# A helical minibinder against a DUF4864 domain protein

The starting design is a 76-residue helical minibinder, and its target is a DUF4864 domain-containing protein from Rhodobacterales.

Target sequence: MRQTLLALTLSLSLGTAAFSQDNPIATTITDQIAALQADDFDTAFSYASPNIKRLFGTPERFGQMVRDGYPMVHRPAEVTMLDQSQRDGRILQRVMIRDQSGRVHMLAYQMIETDQGWQINGVQLLRAPEVGV

Starting design: DDLLLPFAEANFQSLEVLLEIPPDEVAPEALKMAVDAYERGKEKWGNSDDEEKRKKLEELKPQYERMKRLYERSQQ

Structure prediction before any mutation:
């Protein structure tokens, strides 16, 4: 895993900062995931929308929800930003996450812009393309 | 357990947004996660003395029924 961090896109410092300047939505998502990986639930919760903050109440409860319900987001092996779409004023960012077992998950992040910047208003699993015969 | 209904509520909301965005399909697993959280909450509090939980279950029931039907169709 450490080679993945270094050989991949985000390995050290420099790559992360440079990568994020032209895509604030992607930056918000990757910053929350990095906070989750570090178990920094205060920081991770700061990126949650007002509605998500209301539903879970505290960073600790939010972190527990992520650990229990979205383990691939808590401990991803690899995170890749895919395309972004907009419908009826809602911004959806697609994200591909490979988990620690090697399984790939496709997710949709609902993004909203607030006084505090971009925030994550919802995350949902998408159906991965199937390889049919 | 105390997070079951908040979890279900958050997921019902995000699922409703996704259902407006073809051609992406919601994963059946996403429907199952939300439906299961609601059903576990209902099993725990549906007949309990906890009025706050019973009110939340009733509030979420329409979304639950909608997502349950979608999940069942995804299994057919």
């Amino acid at each position: 895993m450490r080679q993945t961090l270094l050989a991949l896109t985000l390995s050290l410092s420099l790559g992360t900062a440079a990568f994020s300047q032209d895509n604030p939505i992607a930056t918000t998502i990757t910053d929350q995931i990095a906070a989750l990986q570090a178990d920094d639930f205060d920081t991770a919760f700061s990126y949650a929308s007002p509605n998500i903050k209301r539903l879970f109440g505290t960073p600790e409860r939010f972190g527990q929800m992520v650990r229990d319900g979205y383990p691939m987001v808590h401990r991803p092996a690899e995170v890749t930003m895919l395309d972004q779409s907009q419908r009826d004023g809602r911004i959806l960012q697609r994200v591909m996450i490979r988990d620690q077992s090697g399984r790939v998950h496709m997710l949709a992040y609902q993004m909203i812009e607030t006084d505090q910047g971009w925030q994550i208003n919802g995350v949902q699993l998408l159906r991965a393309p199937e390889v049919g015969v | 357990d105390d997070l079951l209904l908040p979890f279900a509520e958050a997921n019902f909301q995000s699922l409703e947004v996704l259902l407006e965005i073809p051609p992406d399909e919601v994963a059946p697993e996403a429907l199952k996660m939300a439906v299961d959280a609601y059903e576990r909450g209902k099993e725990k509090w549906g007949n309990s003395d906890d009025e706050e939980k019973r009110k939340k279950l009733e509030e979420l029931k329409p979304q639950y029924e909608r997502m349950k039907r979608l999940y069942e169709r995804s299994q057919q």

The binder lays its first helix across the target. Near the N-terminus, binder P6 and A10 rest on target F56, while binder F7 lies against target M65, G69 and Y70. Midway, binder N11 and S14 hydrogen-bond to Q124 on a target strand. The helix ends beside target R87, R90 and L92, and the following loop and second helix run along target Q124 to R127.

All structures and changes in binding described here are computed, not measured. Each variant is built on, and compared with, the best design so far, called the template.

## L18M

L18M leaves predicted binding about the same. In the first helix, binder L18 packs against target A108, Q124 and L126. Methionine keeps A108 and Q124 and trades L126 for L92, apparently an even exchange of nonpolar contact. The template keeps leucine.

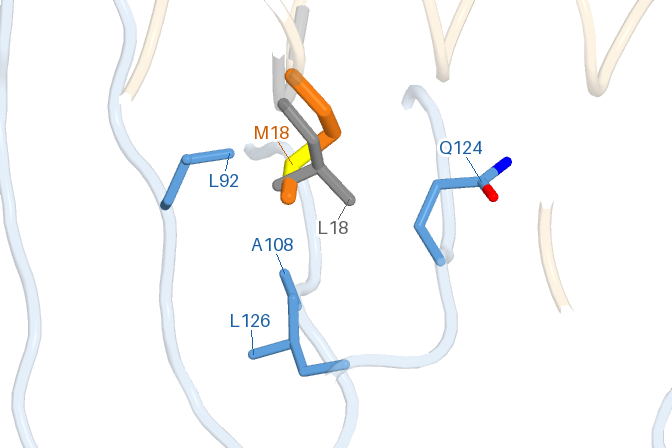
L18M is shown with the old side chain in gray, the new one in orange and target L92, A108, Q124 and L126 in blue. Each close-up shows one of several predicted models, with close polar atoms joined by dashes; the description keeps to bonds found in a majority of the models.

## F7A

The F7A variant is a poorer predicted binder. The phenylalanine ring covers target M65, G69 and Y70, whereas alanine reaches none of them and only grazes target F56. Lost burial of this largely nonpolar patch is the likely cost, and F7 stays.

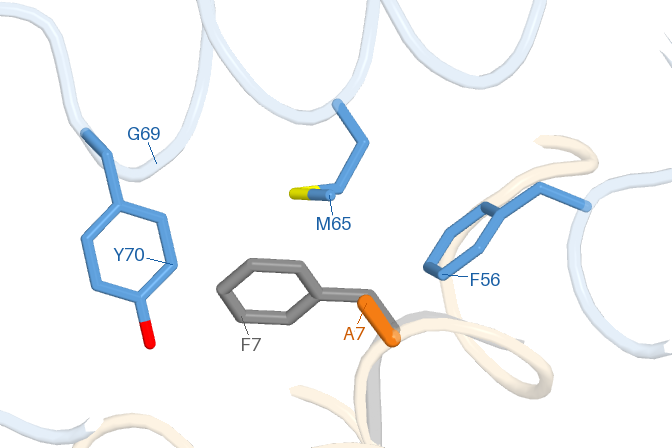
F7A is shown with target F56, M65, G69 and Y70.

## F7E

F7E is predicted to diminish binding. Glutamate is longer than alanine, yet it too loses target M65, G69 and Y70 and merely brushes F56. Binder L18 gains contact with target L92, but a carboxylate seems a poor substitute for a ring on this surface. The change is dropped.

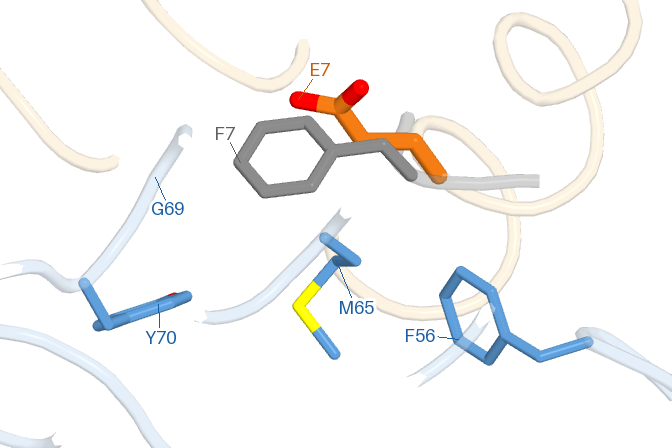
F7E is shown with target F56, M65, G69 and Y70.

## P28E

With P28E, the design is a poorer predicted binder. Binder P28, at the start of the second helix, packs against target R127. Glutamate forms a salt bridge with that arginine instead, while the bridge from binder E20 to target R90 disappears. An exposed ion pair may be worth less than the packing and backbone restraint of proline, which is retained.

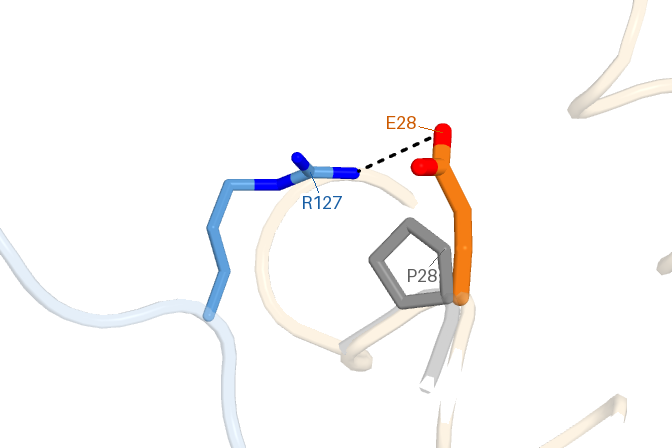
P28E is shown with target R127.

## F7E and V17D

Together, F7E and V17D are predicted to diminish binding greatly. Binder E7 again leaves the patch around target M65. Binder V17, in the first helix, packs against target R90 and Q110, and aspartate makes a salt bridge to the former and a hydrogen bond to the latter. Elsewhere, binder L18 shifts from target L126 to L92, and binder E20 loses its backbone hydrogen bond with target R87.

Since F7E alone costs less on the same template, V17D appears to add to the loss. Its new polar bonds may not repay the cost of stripping water from a carboxylate. Neither change is kept.

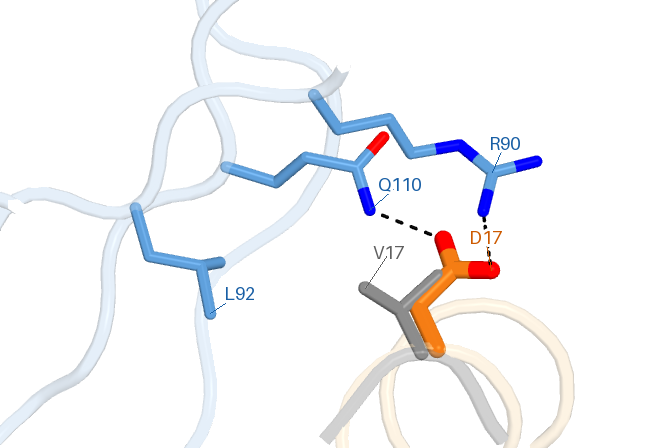
V17D is shown with target R90, L92 and Q110.

## L15N

L15N makes a poorer predicted binder. Binder L15 packs against target Q124, but asparagine finds no lasting contact. The hydrogen bonds from binder N11 and S14 to Q124 also vanish, as does the contact of binder L18 with target A108. Leucine probably helps seat the first helix so that its polar neighbors can reach Q124, and it remains in the template.

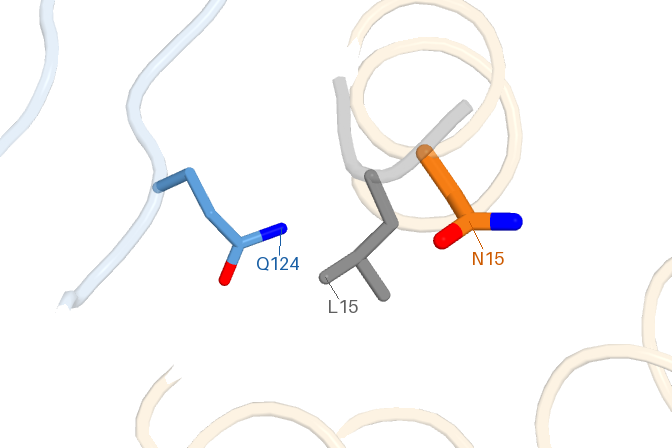
L15N is shown with target Q124.

## I21E

I21E is predicted to boost binding. At the end of the first helix, binder I21 packs against target R87 and L92. Glutamate holds no persistent contact in this model, and binder E20 loses its backbone hydrogen bond with R87, so the contacts do not explain the gain. Longer-range attraction to target R87 and R90 is one possibility. This variant becomes the template.

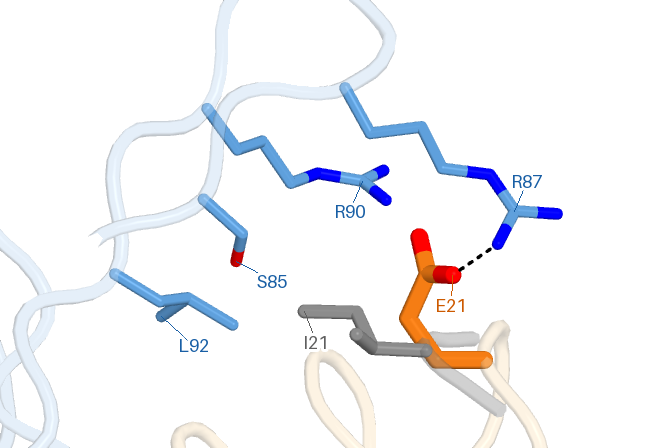
I21E is shown with target S85, R87, R90 and L92.

## M33R and R73E

The variant carrying M33R and R73E is a better predicted binder. In the second helix, binder M33 packs against target Y70 and L125. Arginine keeps L125 and hydrogen-bonds to the backbone of target G69, while binder F7 loses touch with G69 and Y70. Binder position 73, in the third helix, stays clear of the target as either residue.

Arginine suits such a site because its long stem can pack while its tip donates hydrogen bonds. R73E could instead act through overall charge or the binder's fold, so the credit cannot be assigned. Both changes enter the template.

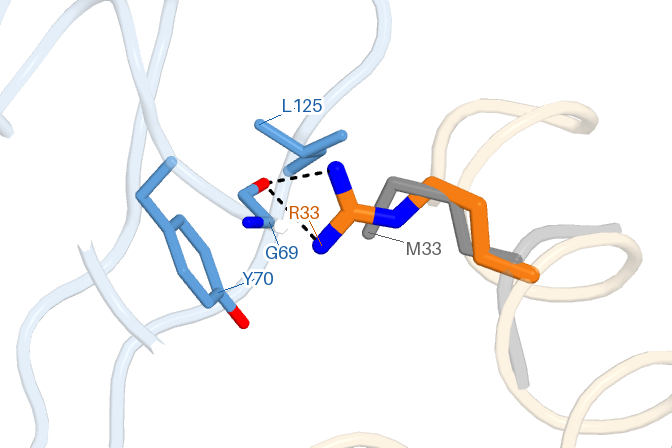
M33R is shown with target G69, Y70 and L125.

## F7M and V17E

Combining F7M with V17E gives a far poorer predicted binder. Methionine at binder position 7 keeps the contact with target M65 and adds F56. Binder V17 now packs against target R90 and L92, and glutamate there gives up L92 while gaining contact with Q110, a salt bridge with R90 and a backbone hydrogen bond with R87.

The result echoes V17D, suggesting that an acid fits badly here even when paired with an arginine. Neither change is tested alone, however, and losing the aromatic ring may also matter. Both are discarded.

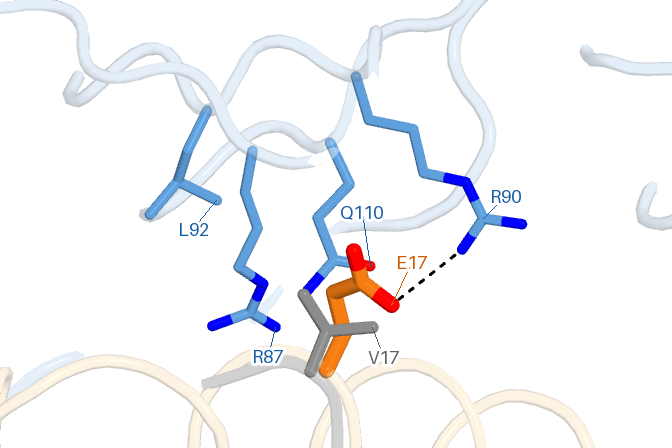
V17E is shown with target R87, R90, L92 and Q110.

## E43A

E43A has no clear effect on predicted binding. Binder position 43 lies in the second helix, away from the interface, and neither side chain engages the target. The template keeps glutamate.

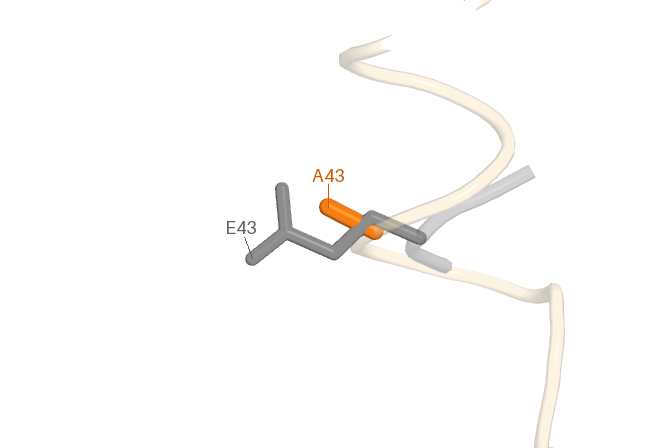
E43A is shown with no target residue near enough to draw.

## E20D

Predicted binding is essentially unchanged by E20D. In this template, binder E20 makes a backbone hydrogen bond with target R87 and sits near the like charge of target D88. The shorter aspartate loses the bond and remains near D88, while binder E25 gains a salt bridge with target R94. These shifts may offset one another, and E20 stays.

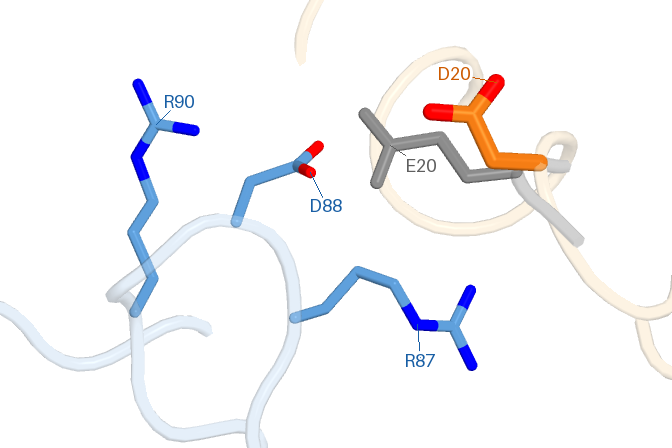
E20D is shown with target R87, D88 and R90.

## L18S

The L18S variant is neither a better nor a poorer predicted binder. Serine keeps the contact with target Q124 but loses leucine's packing on A108 and L126 and its backbone hydrogen bond with R87. Binder V17 picks up target Q110. Taken with L18M, this suggests that position 18 contributes less than its central location implies. Leucine is retained.

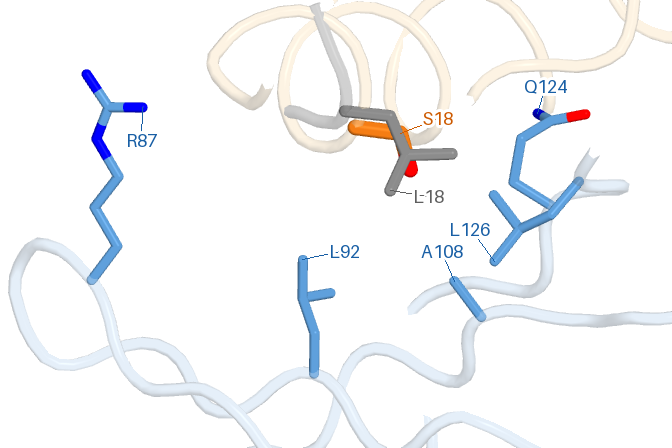
L18S is shown with target R87, L92, A108, Q124 and L126.

## P22A

P22A yields a better predicted binder. Binder P22, in the loop after the first helix, makes a backbone hydrogen bond with target R87, whereas alanine only skims target R94. The notable gains lie elsewhere: binder S14 forms a backbone hydrogen bond with target Q110, binder V17 packs on Q110, and binder E21 packs on target R87. Binder E20 no longer sits close to target D88, although binder L18 loses its contacts with target R87 and A108.

Removing proline's backbone constraint may let the helix settle more favorably. The change is carried into the template.

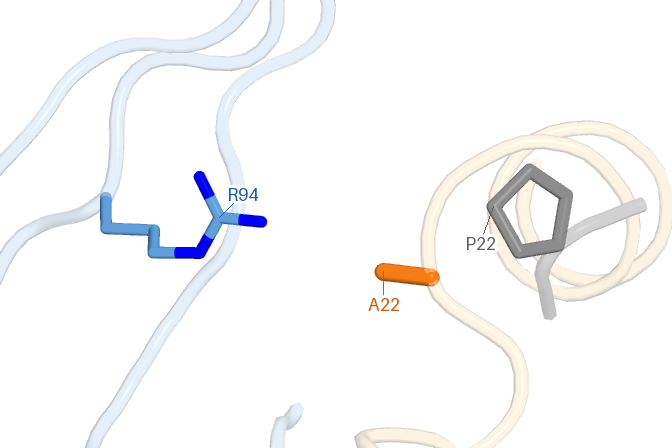
P22A is shown with target R94, with the old binder laid onto the new pose.

## E9Q and A22L

E9Q and A22L together leave predicted binding about level. Binder position 9, in the first helix, packs against target L55 as either glutamate or glutamine. Leucine at binder position 22 reaches target L92, which alanine does not, but binder S14 loses its bond with target Q110. Any separate effects may cancel, and neither change is adopted.

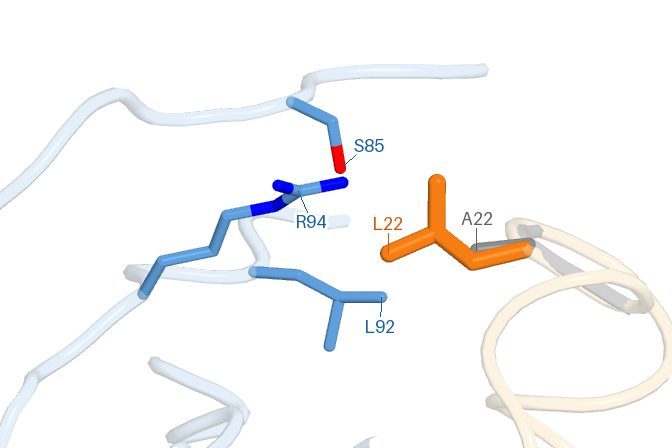
A22L is shown with target S85, L92 and R94.

## E25Y

E25Y makes little difference to predicted binding. In the loop, binder E25 forms a salt bridge with target R94 and a backbone-to-backbone hydrogen bond with target R127. Tyrosine preserves the backbone bond, hydrogen-bonds to R94 and packs against R94 and L126. Binder S14 loses its bond with target Q110, and binder E29 leaves target L125. The exchange appears even, and E25 stays.

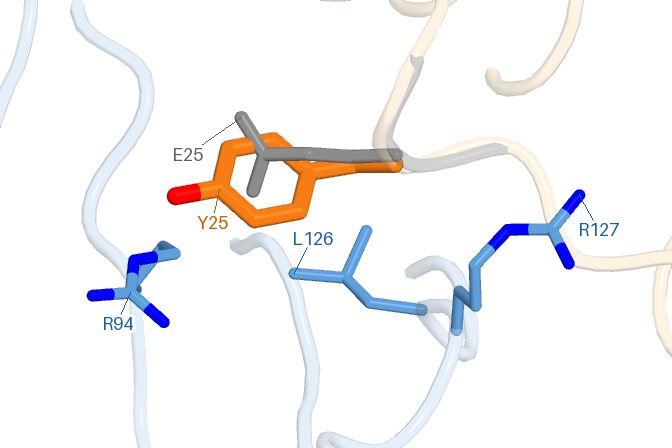
E25Y is shown with target R94, L126 and R127.

## N11E

With N11E, predicted binding holds steady. Binder N11 hydrogen-bonds to target Y70 and Q124, and glutamate keeps those partners while adding packing on Y70. Either side chain can accept hydrogen bonds, which may be what this site requires. The template keeps asparagine.

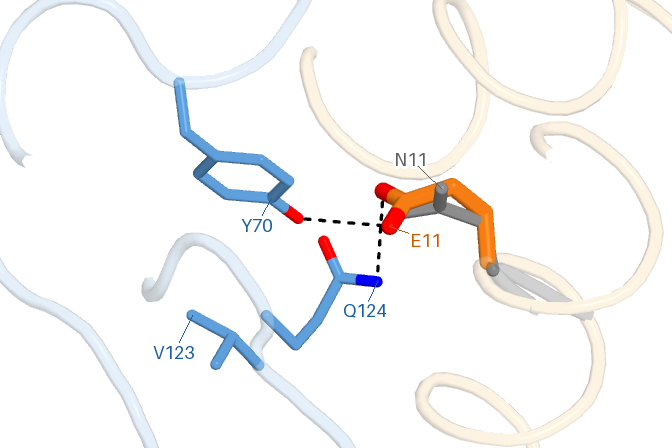
N11E is shown with target Y70, V123 and Q124.

## The resulting design

The best design carries I21E, P22A, M33R and R73E. It is a far better predicted binder than the start, and its interface is modelled with confidence. In this model, binder E21 packs against target R87 and L92 and forms a salt bridge with R90, consistent with a role for charge at that position.

Final design: DDLLLPFAEANFQSLEVLLEEAPDEVAPEALKRAVDAYERGKEKWGNSDDEEKRKKLEELKPQYERMKRLYEESQQ

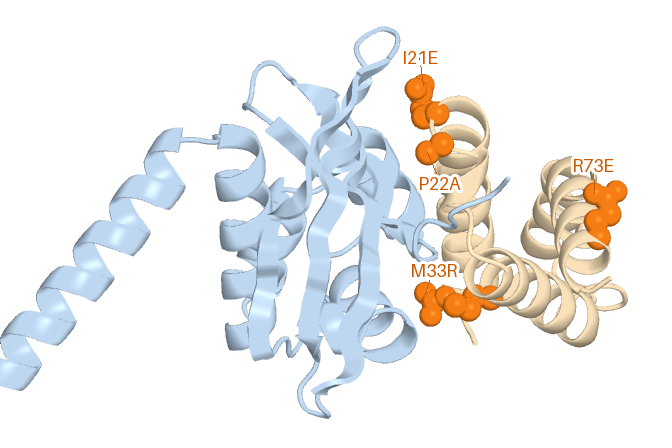
The final complex is shown with the target in pale blue, the binder in pale orange and the side chains that differ from the start as orange spheres.

## What the target wants from a binder

The predictions favor nonpolar side chains at key points along the binder's first helix: phenylalanine at 7 against target M65, leucine at 15 against target Q124 and, less directly shown, valine at 17 by target Q110. Between them, binder positions 11 and 14 supply hydrogen bonds to Q124.

Beyond these, the predictions favor glutamate at binder position 21 near the target's arginines, alanine over proline at 22, and proline at 28 against target R127. Arginine at binder position 33, reaching the backbone of target G69, is favored in combination with E73. Binder positions 11, 18, 20, 25 and 43 tolerate the substitutions tried.

The changes to avoid are a small or acidic residue at binder position 7, asparagine at 15, glutamate at 28 and probably any acid at 17. A nearby target arginine is not reason enough to add a negative charge: variants with new salt bridges at 17 or 28 are poorer predicted binders.